Researcher: The target is a GLPGLI family protein from Pedobacter, with this sequence: MKKFILCFLFALAAYYSFAQNVTVGPSAKPLLKSVVKTSVQGSPYFNERYTSGKIKTASQKEFTINNLKYNLETQQLEYAENDQIYAIQDSVQSFTLVDSLGKENVFFKLNSENATGFYKIIADGKIALLKKYTVRKEENQDWYTKKTGTKNVQHQVYFTNQDGIIKNFIPSIKSINAVLADNKNQVMKFIKNEQLNPKQEDDLIRIFNFYNTLKQ

The starting minibinder is: GNEEAVRLITEGADALEEMGDFTPAEAEALRANARRYAAGMTPEMVAWLREKYAIVKAYEDNVGDVSNEQVLDVYSALDQMKRFLLELRARGQ

Modelled complex:
């Protein structure tokens, strides 16, 4: 009788352990529908619709998710399953997400004193150029309809990363001269010769790629 | 008065061109006809435009370390100024 009690307890522990290994997806918690429902204009999401993506966790596990959204307000990943919305709780190191144009976007978790979150690395090197998608609730003034209201306003915010120090960066000739100062003359010549506009992201990327080539 | 409105339209167009939000043609269209477009502004619009321009000007005078809130305020101000000036021009045609 005592031997059978010990065997039963061991079998129960093994059964319990086996059941925990069956459901292998990212750790997630359900969200209430009222939490994601709002009368505020403008979307807090990177995409209005769920699209496909892949997640890589800090423990190096990878998951493919067909119905993924990036919530810019919470800086969390959400997915839909069986008419329920879930927030991913795993420590996400990086993820991919297809945008509304069908383009794959790659995001990396980076830490910053003022802006921990997910970033795109859009130019890499000695001084990296980063982009972060954010949303802020702002009061909207429309002079011609005379209505006011809170609106979710999406921003694409640039940063530099130099030796692990992430700083805000507003693209302009003046800020480029300040950030890329050790090769300012060569960079300004490149901008002038190629007729680049730092406000155009493709041109900004070309400027940083050129600078970083000089540092090889 | 009206002289401040003319100046704000001109300086706003200059700032938007410098930041790349306006093409040279867009900025020049506003500058060349600033007096006509100023006539379409209420005192409340002038005060609002003054406030938005001051946000951009403060950044331009002080390009050191910028906070995340300052960056968003500058982007919001530039977008709002652009939309307002384009509509002001459209209604003054």
């Amino acid at each position: 009788m005592k031997k059978f009690i010990l065997c039963f307890l061991f079998a129960l522990a093994a059964y319990y352990s086996f059941a925990q290994n069956v459901t292998v997806g990212p750790s997630a918690k359900p969200l209430l529908k009222s939490v994601v429902k709002t009368s505020v204009q403008g979307s807090p999401y990177f995409n209005e619709r769920y699209t496909s993506g892949k997640i890589k966790t800090a423990s190096q596990k990878e998951f493919t998710i067909n119905n993924l959204k990036y919530n810019l307000e919470t800086q969390q990943l959400e997915y839909a399953e069986n008419d329920q919305i879930y927030a991913i709780q795993d420590s996400v190191q990086s993820f991919t997400l297809v945008d509304s144009l069908g383009k794959e976007n790659v995001f990396f978790k980076l830490n910053s004193e003022n802006a921990t979150g997910f970033y795109k690395i859009i130019a890499d090197g000695k001084i990296a150029l980063l982009k972060k998608y954010t949303v802020r609730k702002e009061e909207n003034q429309d002079w011609y309809t005379k209505k006011t209201g809170t609106k979710n306003v999406q921003h694409q915010v640039y940063f530099t990363n130099q030796d692990g120090i992430i700083k805000n960066f507003i693209p302009s000739i003046k800020s480029i001269n300040a950030v890329l100062a050790d090769n300012k003359n060569q960079v300004m010549k490149f901008i002038k010769n190629e007729q680049l506009n730092p406000k155009q992201e493709d041109d900004l990327i070309r400027i940083f790629n050129f600078y970083n080539t000089l540092k090889q | 008065g009206n002289e401040e409105a003319v100046r704000l339209i001109t300086e706003g167009a200059d700032a938007l061109e410098e930041m790349g939000d306006f093409t040279p043609a867009e900025a020049e269209a506003l500058r060349a006809n600033a007096r006509r477009y100023a006539a379409g502004m209420t005192p409340e619009m002038v005060a609002w435009l003054r406030e938005k321009y001051a946000i951009v000007k403060a950044y331009e005078d002080n390009v050191g370390d910028v906070s995340n809130e300052q960056v968003l305020d500058v982007y919001s101000a530039l977008d709002q100024m652009k939309r307002f000036l384009l509509e002001l021009r459209a209604r003054g045609q």

Modeller: Every structure and binding outcome here is a prediction from a modelled interface, not a measurement.

Researcher: Does replacing the binder's Arg91 with Ile cost us any binding?

Modeller: No, predicted binding holds. In helix 4, Arg91 rests against the target's Tyr144, and Ile does the same. Both offer the ring a hydrocarbon surface, so the charge seems dispensable. The starting design remains the current lead.

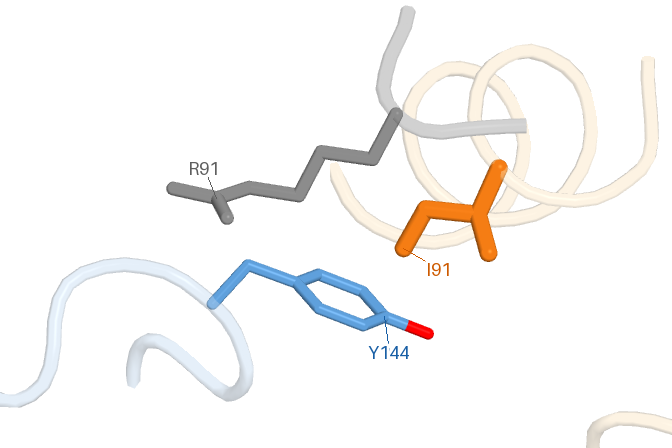
Arg91 to Ile beside target Tyr144, with the old side chain in gray, the new one in orange and the target in blue. The close-ups each come from a single predicted structure, whose polar contacts are dashed; some don't hold up in repeat predictions, and the text doesn't count them.

Researcher: Would Gln80 to Met bind better or worse than the current lead?

Modeller: Neither; the prediction is about the same. Gln80, in helix 4, has no steady partner, whereas Met reaches target Gln141. The binder's Trp48 and Lys52 gain hydrogen bonds to Gln141, and its Arg83 forms a salt bridge with target Asp142, while its Met45 loses target Tyr144. The added contacts bring no clear advantage, so Gln stays.

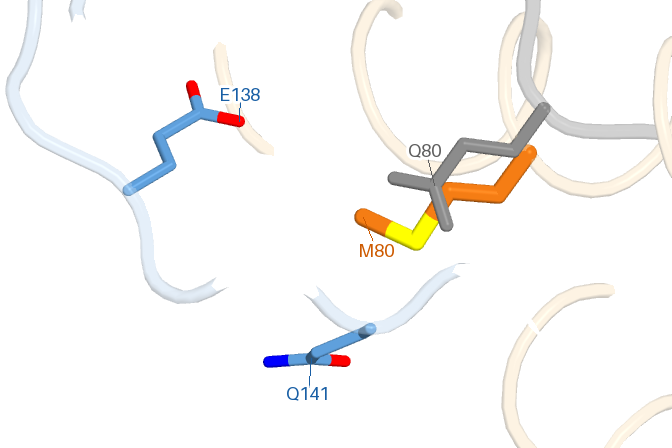
Gln80 to Met, shown with target Glu138 and Gln141.

Researcher: How does Val66 to Pro change affinity?

Modeller: It is predicted to raise it. In the loop before helix 4, Val66 only grazes target Asn168. Pro settles against that residue and hydrogen bonds to it through the binder's backbone, while neighbouring Asp65 meets target Lys167. Proline restricts the backbone, which may favor a suitable loop shape in this design. This becomes the current lead.

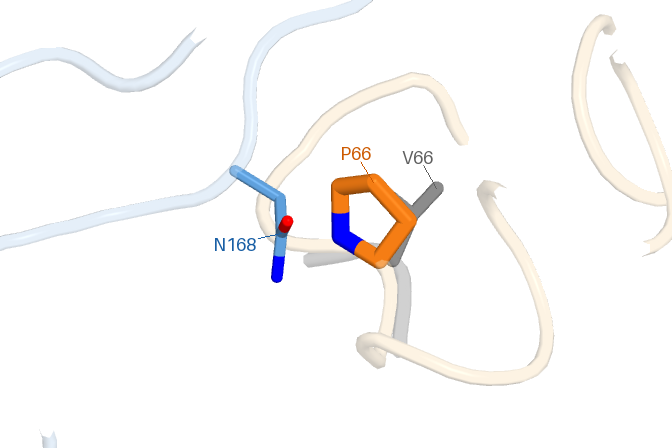
Val66 to Pro, next to target Asn168.

Researcher: Does Asp65 to Thr make this a weaker binder?

Modeller: Not weaker, just equivalent in the prediction. Asp65 lies against target Lys167, while Thr only brushes Lys167 and Asn168. Giving up the negative charge and the closer contact appears to matter little at this loop position. The current lead keeps Asp.

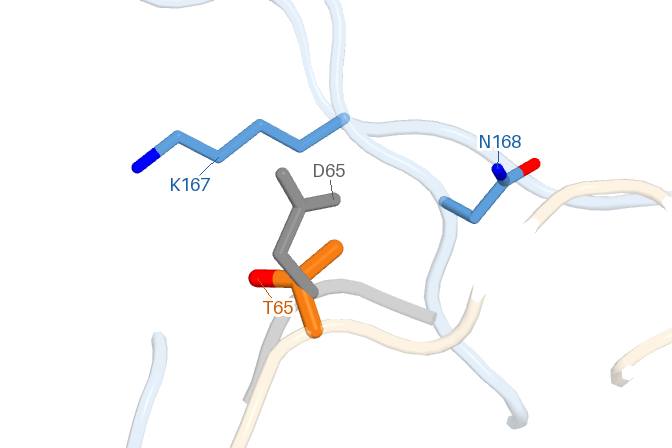
Asp65 to Thr, with target Lys167 and Asn168.

Researcher: Rate Val71 to Ala for its effect on binding.

Modeller: Beneficial, according to the prediction. Val71, in helix 4, touches the target's Val157, Asn168 and Ile170; Ala keeps the latter two. Elsewhere, the binder's Tyr59 and Tyr75 gain hydrogen bonds to the target backbone at Ile170 and Tyr158 respectively, and its Asp21 nestles against target Lys199. A smaller side chain may let the surrounding surfaces fit together better. This design, with Pro66 and Ala71, is now the current lead.

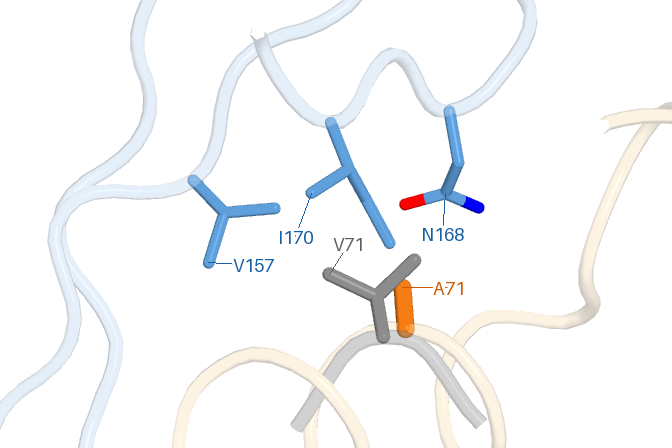
Val71 to Ala, among target Val157, Asn168 and Ile170.

Researcher: I need a binder at least as good as the current lead. Does Trp48 to Tyr clear that bar?

Modeller: Yes, it is predicted to match it. Trp48, in helix 3, spans target Gln141 and Trp143. The smaller Tyr keeps only Trp143, and the binder's Tyr59 loses its hydrogen bond to target Ile170. A single aromatic ring seems sufficient here, but with no gain, Trp stays.

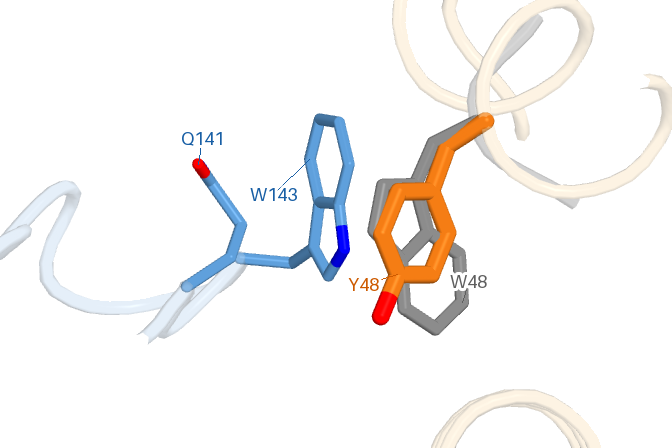
Trp48 to Tyr, with target Gln141 and Trp143.

Researcher: Does Arg91 to Tyr cost us anything?

Modeller: No cost is predicted. Tyr lies against target Tyr144, as Arg and Ile do, suggesting that this contact accepts quite different side chains. The binder's Glu87 comes near the like-charged target Asp142, and its Tyr59 hydrogen bond is lost, without an evident penalty. The current lead is unchanged.

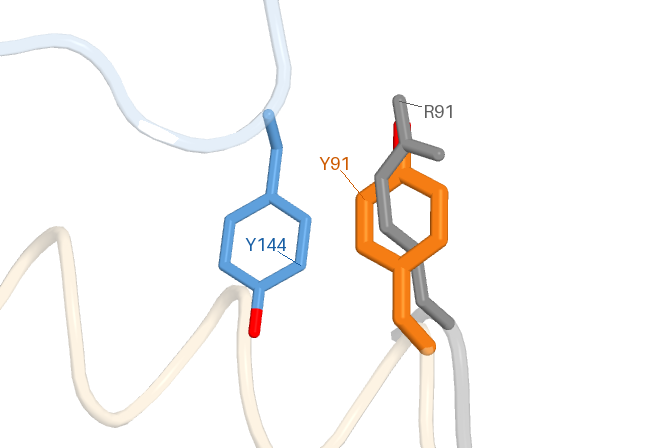
Arg91 to Tyr, beside target Tyr144.

Researcher: Would Glu69 to Lys bind better or worse?

Modeller: About the same, as modelled. Glu69, early in helix 4, forms a salt bridge with target Arg136, which Lys hardly reaches. Reversing that charge would ordinarily look risky. The binder's Asp73 also pairs with Arg136, which may be why it is tolerated. Glu is retained.

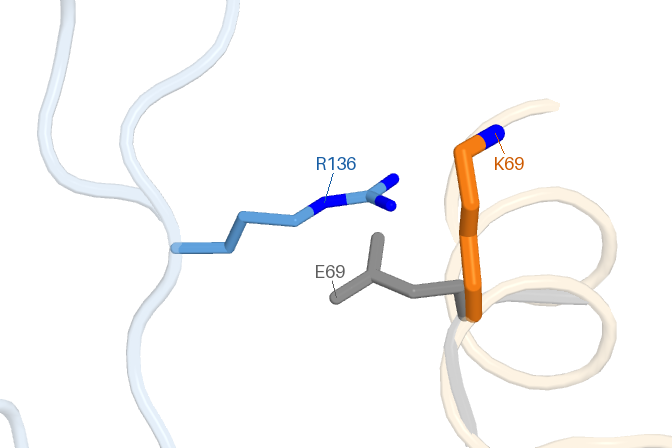
Glu69 to Lys, with target Arg136.

Researcher: What does Glu60 to Asp do to affinity?

Modeller: It is expected to leave it unchanged. Glu60, in helix 3, hydrogen bonds through its backbone to target Lys174. The shorter Asp keeps that bond and adds packing and a salt bridge with the same lysine, while binder Tyr59 loses its hydrogen bond. Salt bridges often yield little because both charges must shed water, and that may apply here. The replacement is not carried forward.

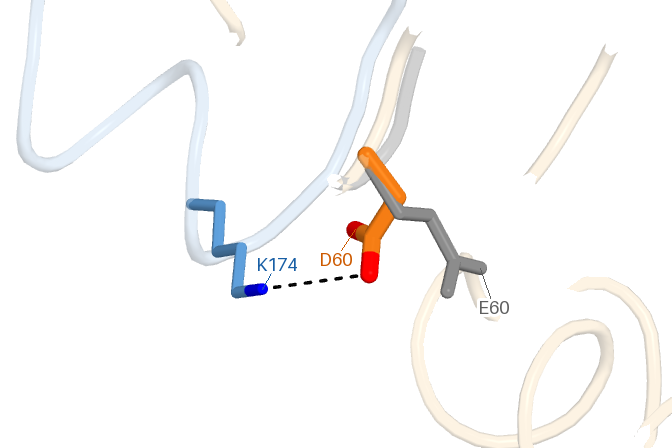
Glu60 to Asp, beside target Lys174.

Researcher: Is the binder weaker with Arg89 to Ile?

Modeller: No, its computed binding is equivalent. Although position 89 is in helix 4, neither side chain makes lasting contact with the target, which fits the lack of effect. The binder's Tyr59 hydrogen bond disappears here too, for no reason the contacts reveal. Arg stays.

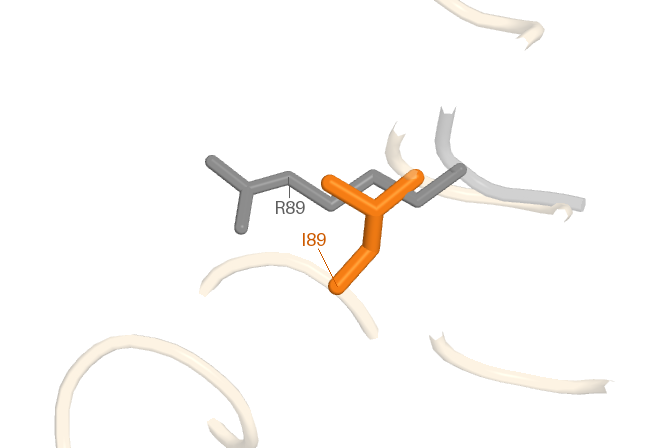
Arg89 to Ile, with no target residue near enough to be drawn.

Researcher: How would you rate Glu87 to Trp?

Modeller: Neutral, by the prediction. Glu87, in helix 4, touches target Tyr144, and the large Trp ring covers both Tyr144 and Trp143. However, binder Glu44 loses Trp143, binder Met45 loses Tyr144, and the Tyr59 hydrogen bond goes. The new ring may simply trade one set of contacts for another. The current lead keeps Glu.

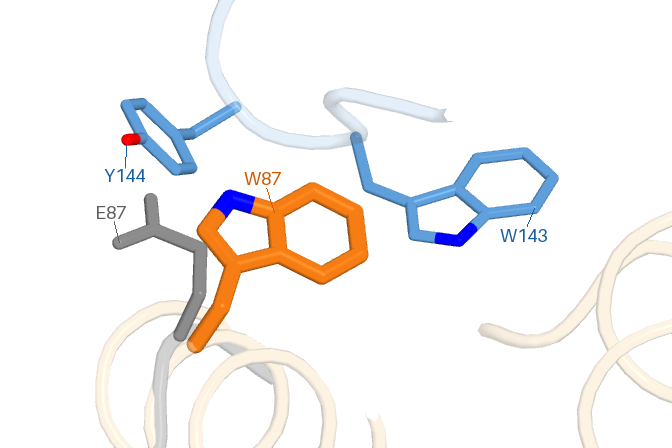
Glu87 to Trp, with target Trp143 and Tyr144.

Researcher: Is Asp65 to Pro at least as good as the current lead?

Modeller: Yes, it matches it in predicted binding. Pro takes over Asp's contact with target Lys167, and the adjacent Pro66 now reaches target Ile170. Meanwhile binder Ala71 parts from target Asn168, and the binder's Tyr59 and Tyr75 lose their bonds to the target backbone at Ile170 and Tyr158. Neither bond looks essential, then. Asp stays in the loop.

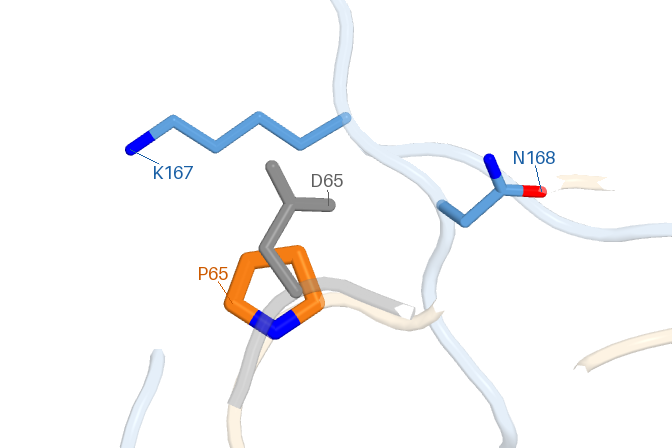
Asp65 to Pro, near target Lys167 and Asn168.

Researcher: Do we give up any binding with Glu44 to Arg?

Modeller: No, modelled binding holds. At this helix 3 position, both residues lean on target Trp143. Arginine can interact favorably with an aromatic face, but no benefit shows, so the contact appears indifferent to the sign of the charge. Glu is kept.

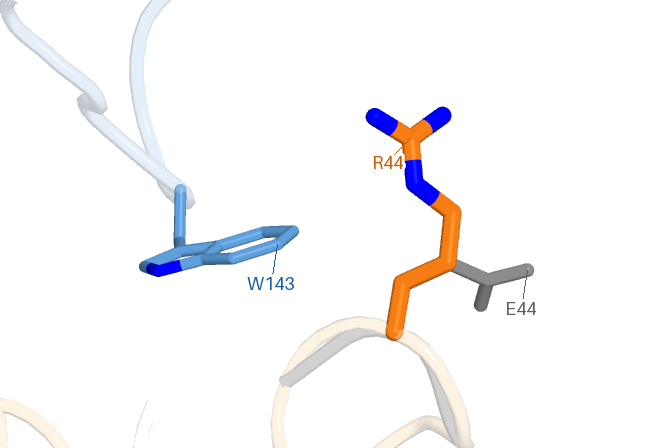
Glu44 to Arg, beside target Trp143.

Researcher: Would Pro66 to Val, restoring the starting residue, bind better or worse than the current lead?

Modeller: Neither; it is predicted to be about the same. Val now keeps both the packing and the backbone hydrogen bond with target Asn168, and binder Asp65 gains a salt bridge to target Lys167. In the starting design, Val scarcely meets Asn168. The difference is Ala71, which may let the loop sit well without proline's help. Pro66 remains in the current lead.

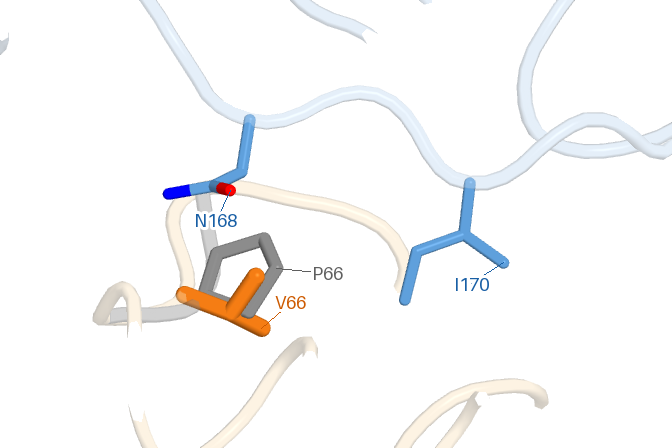
Pro66 to Val, with target Asn168 and Ile170.

Researcher: How does Ala25 to Glu affect affinity?

Modeller: Predicted affinity is unchanged. Position 25 is in helix 2, and neither Ala nor the longer, charged Glu finds a consistent partner on the target. The added charge apparently has nothing to act on, and Ala stays.

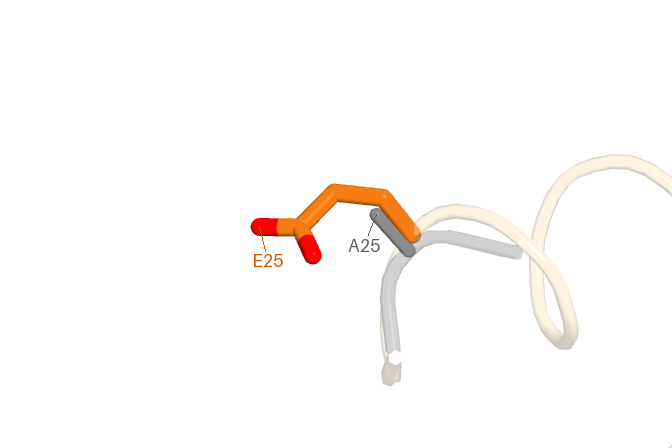
Ala25 to Glu, with no target residue close enough to show.

Researcher: Does Met19 to Phe weaken the binder?

Modeller: No, the two are computed to be equivalent. Met19, in helix 1, sits against target Ser172 and Lys199. The rigid Phe ring keeps Ser172 and exchanges Lys199 for the hydrophobic Ile170. Binder Glu18 gains a hydrogen bond to the backbone of target Lys174, while binder Tyr59 loses its bond to Ile170. This looks like a reshuffle with no net gain, so Met is retained.

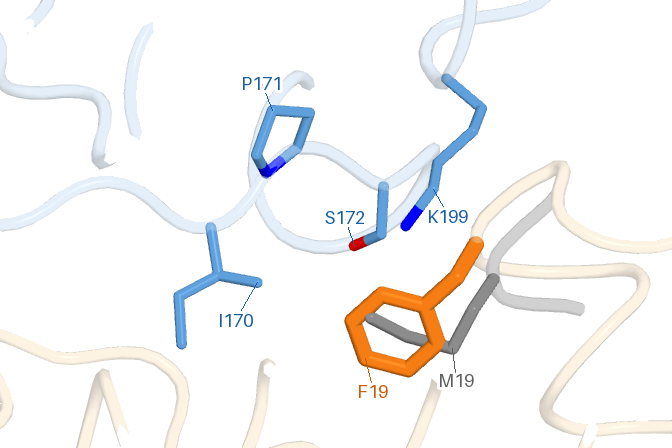
Met19 to Phe, with target Ile170, Pro171, Ser172 and Lys199.

Researcher: Rate Glu44 to Asp as a replacement.

Modeller: Most likely neutral for predicted binding. Asp is shorter but still reaches target Trp143, and the binder's Tyr59 hydrogen bond again drops out. With Glu, Arg and Asp faring alike, neither length nor charge seems decisive at position 44. The current lead stands.

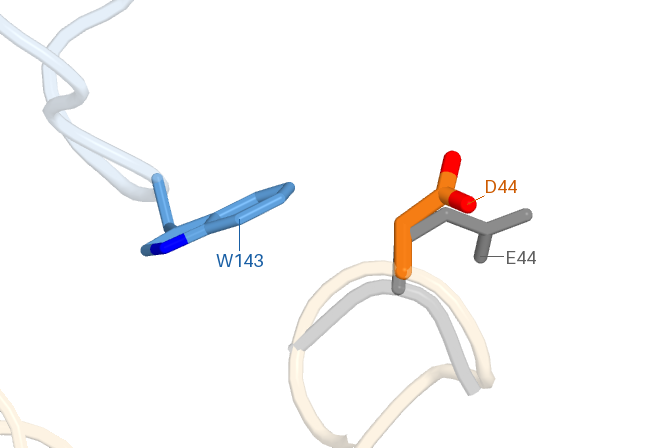
Glu44 to Asp, next to target Trp143.

Researcher: I need at least the current lead's binding. Does Glu18 to Lys meet that standard?

Modeller: Yes, it is predicted to equal it. Glu18, in helix 1, only skims target Lys174, and Lys instead skims target Ser172, with binder Tyr59 losing its hydrogen bond. Such marginal contact probably leaves the charge little influence. Glu stays.

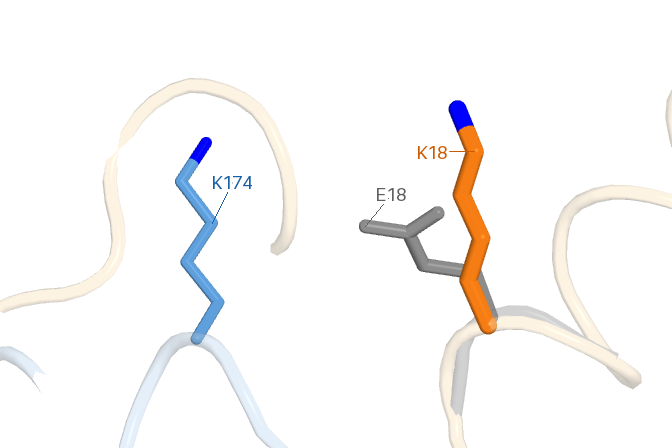
Glu18 to Lys, shown with target Lys174.

Researcher: Which design is best overall?

Modeller: The one carrying Val66 to Pro and Val71 to Ala, which is predicted to bind far better than the start and has a confidently modelled interface. Its sequence is: GNEEAVRLITEGADALEEMGDFTPAEAEALRANARRYAAGMTPEMVAWLREKYAIVKAYEDNVGDPSNEQALDVYSALDQMKRFLLELRARGQ

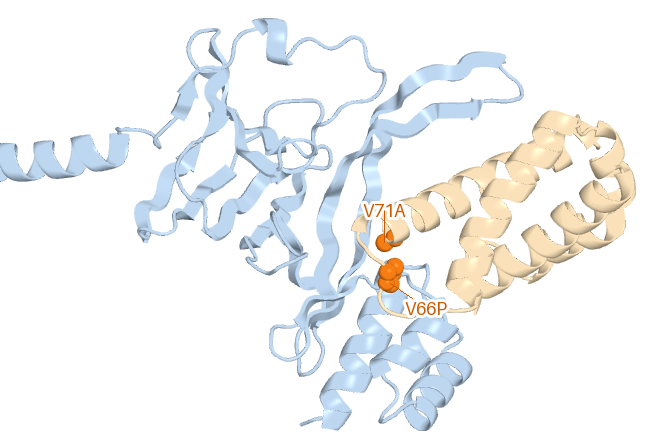
The whole final complex, with the target in pale blue, the binder in pale orange and the side chains that differ from the start, Pro66 and Ala71, as orange spheres.

Researcher: What does this target want from a binder?

Modeller: The predictions favor a close fit around the target's Asn168 and Ile170. That means a small side chain, Ala, at binder position 71, and a loop whose backbone bonds to Asn168 from position 66. Pro helps there when 71 is Val; with Ala71, either Pro or Val serves. The binder's Tyr59, Val74 and Tyr75 supply aromatic and aliphatic surface around Ile170, though no replacement tests them.

The target's Trp143 and Tyr144 form another patch, covered by binder positions 44, 45, 48, 84, 87 and 91. Either Trp or Tyr suits 48, hydrophobic Met and Phe occupy 45 and 84, and 44, 87 and 91 accept varied side chains. Among the polar contacts, binder Glu69 and Asp73 pair with target Arg136, although Glu69 can be spared. Binder Asp21 pairs with target Lys199, and binder Ser76 hydrogen bonds to target Glu138.

The predictions argue for avoiding the extra bulk of Val at 71. They also give no reason to expect gains from larger rings at 87 or 91, charge changes at the fringe, or added contacts alone.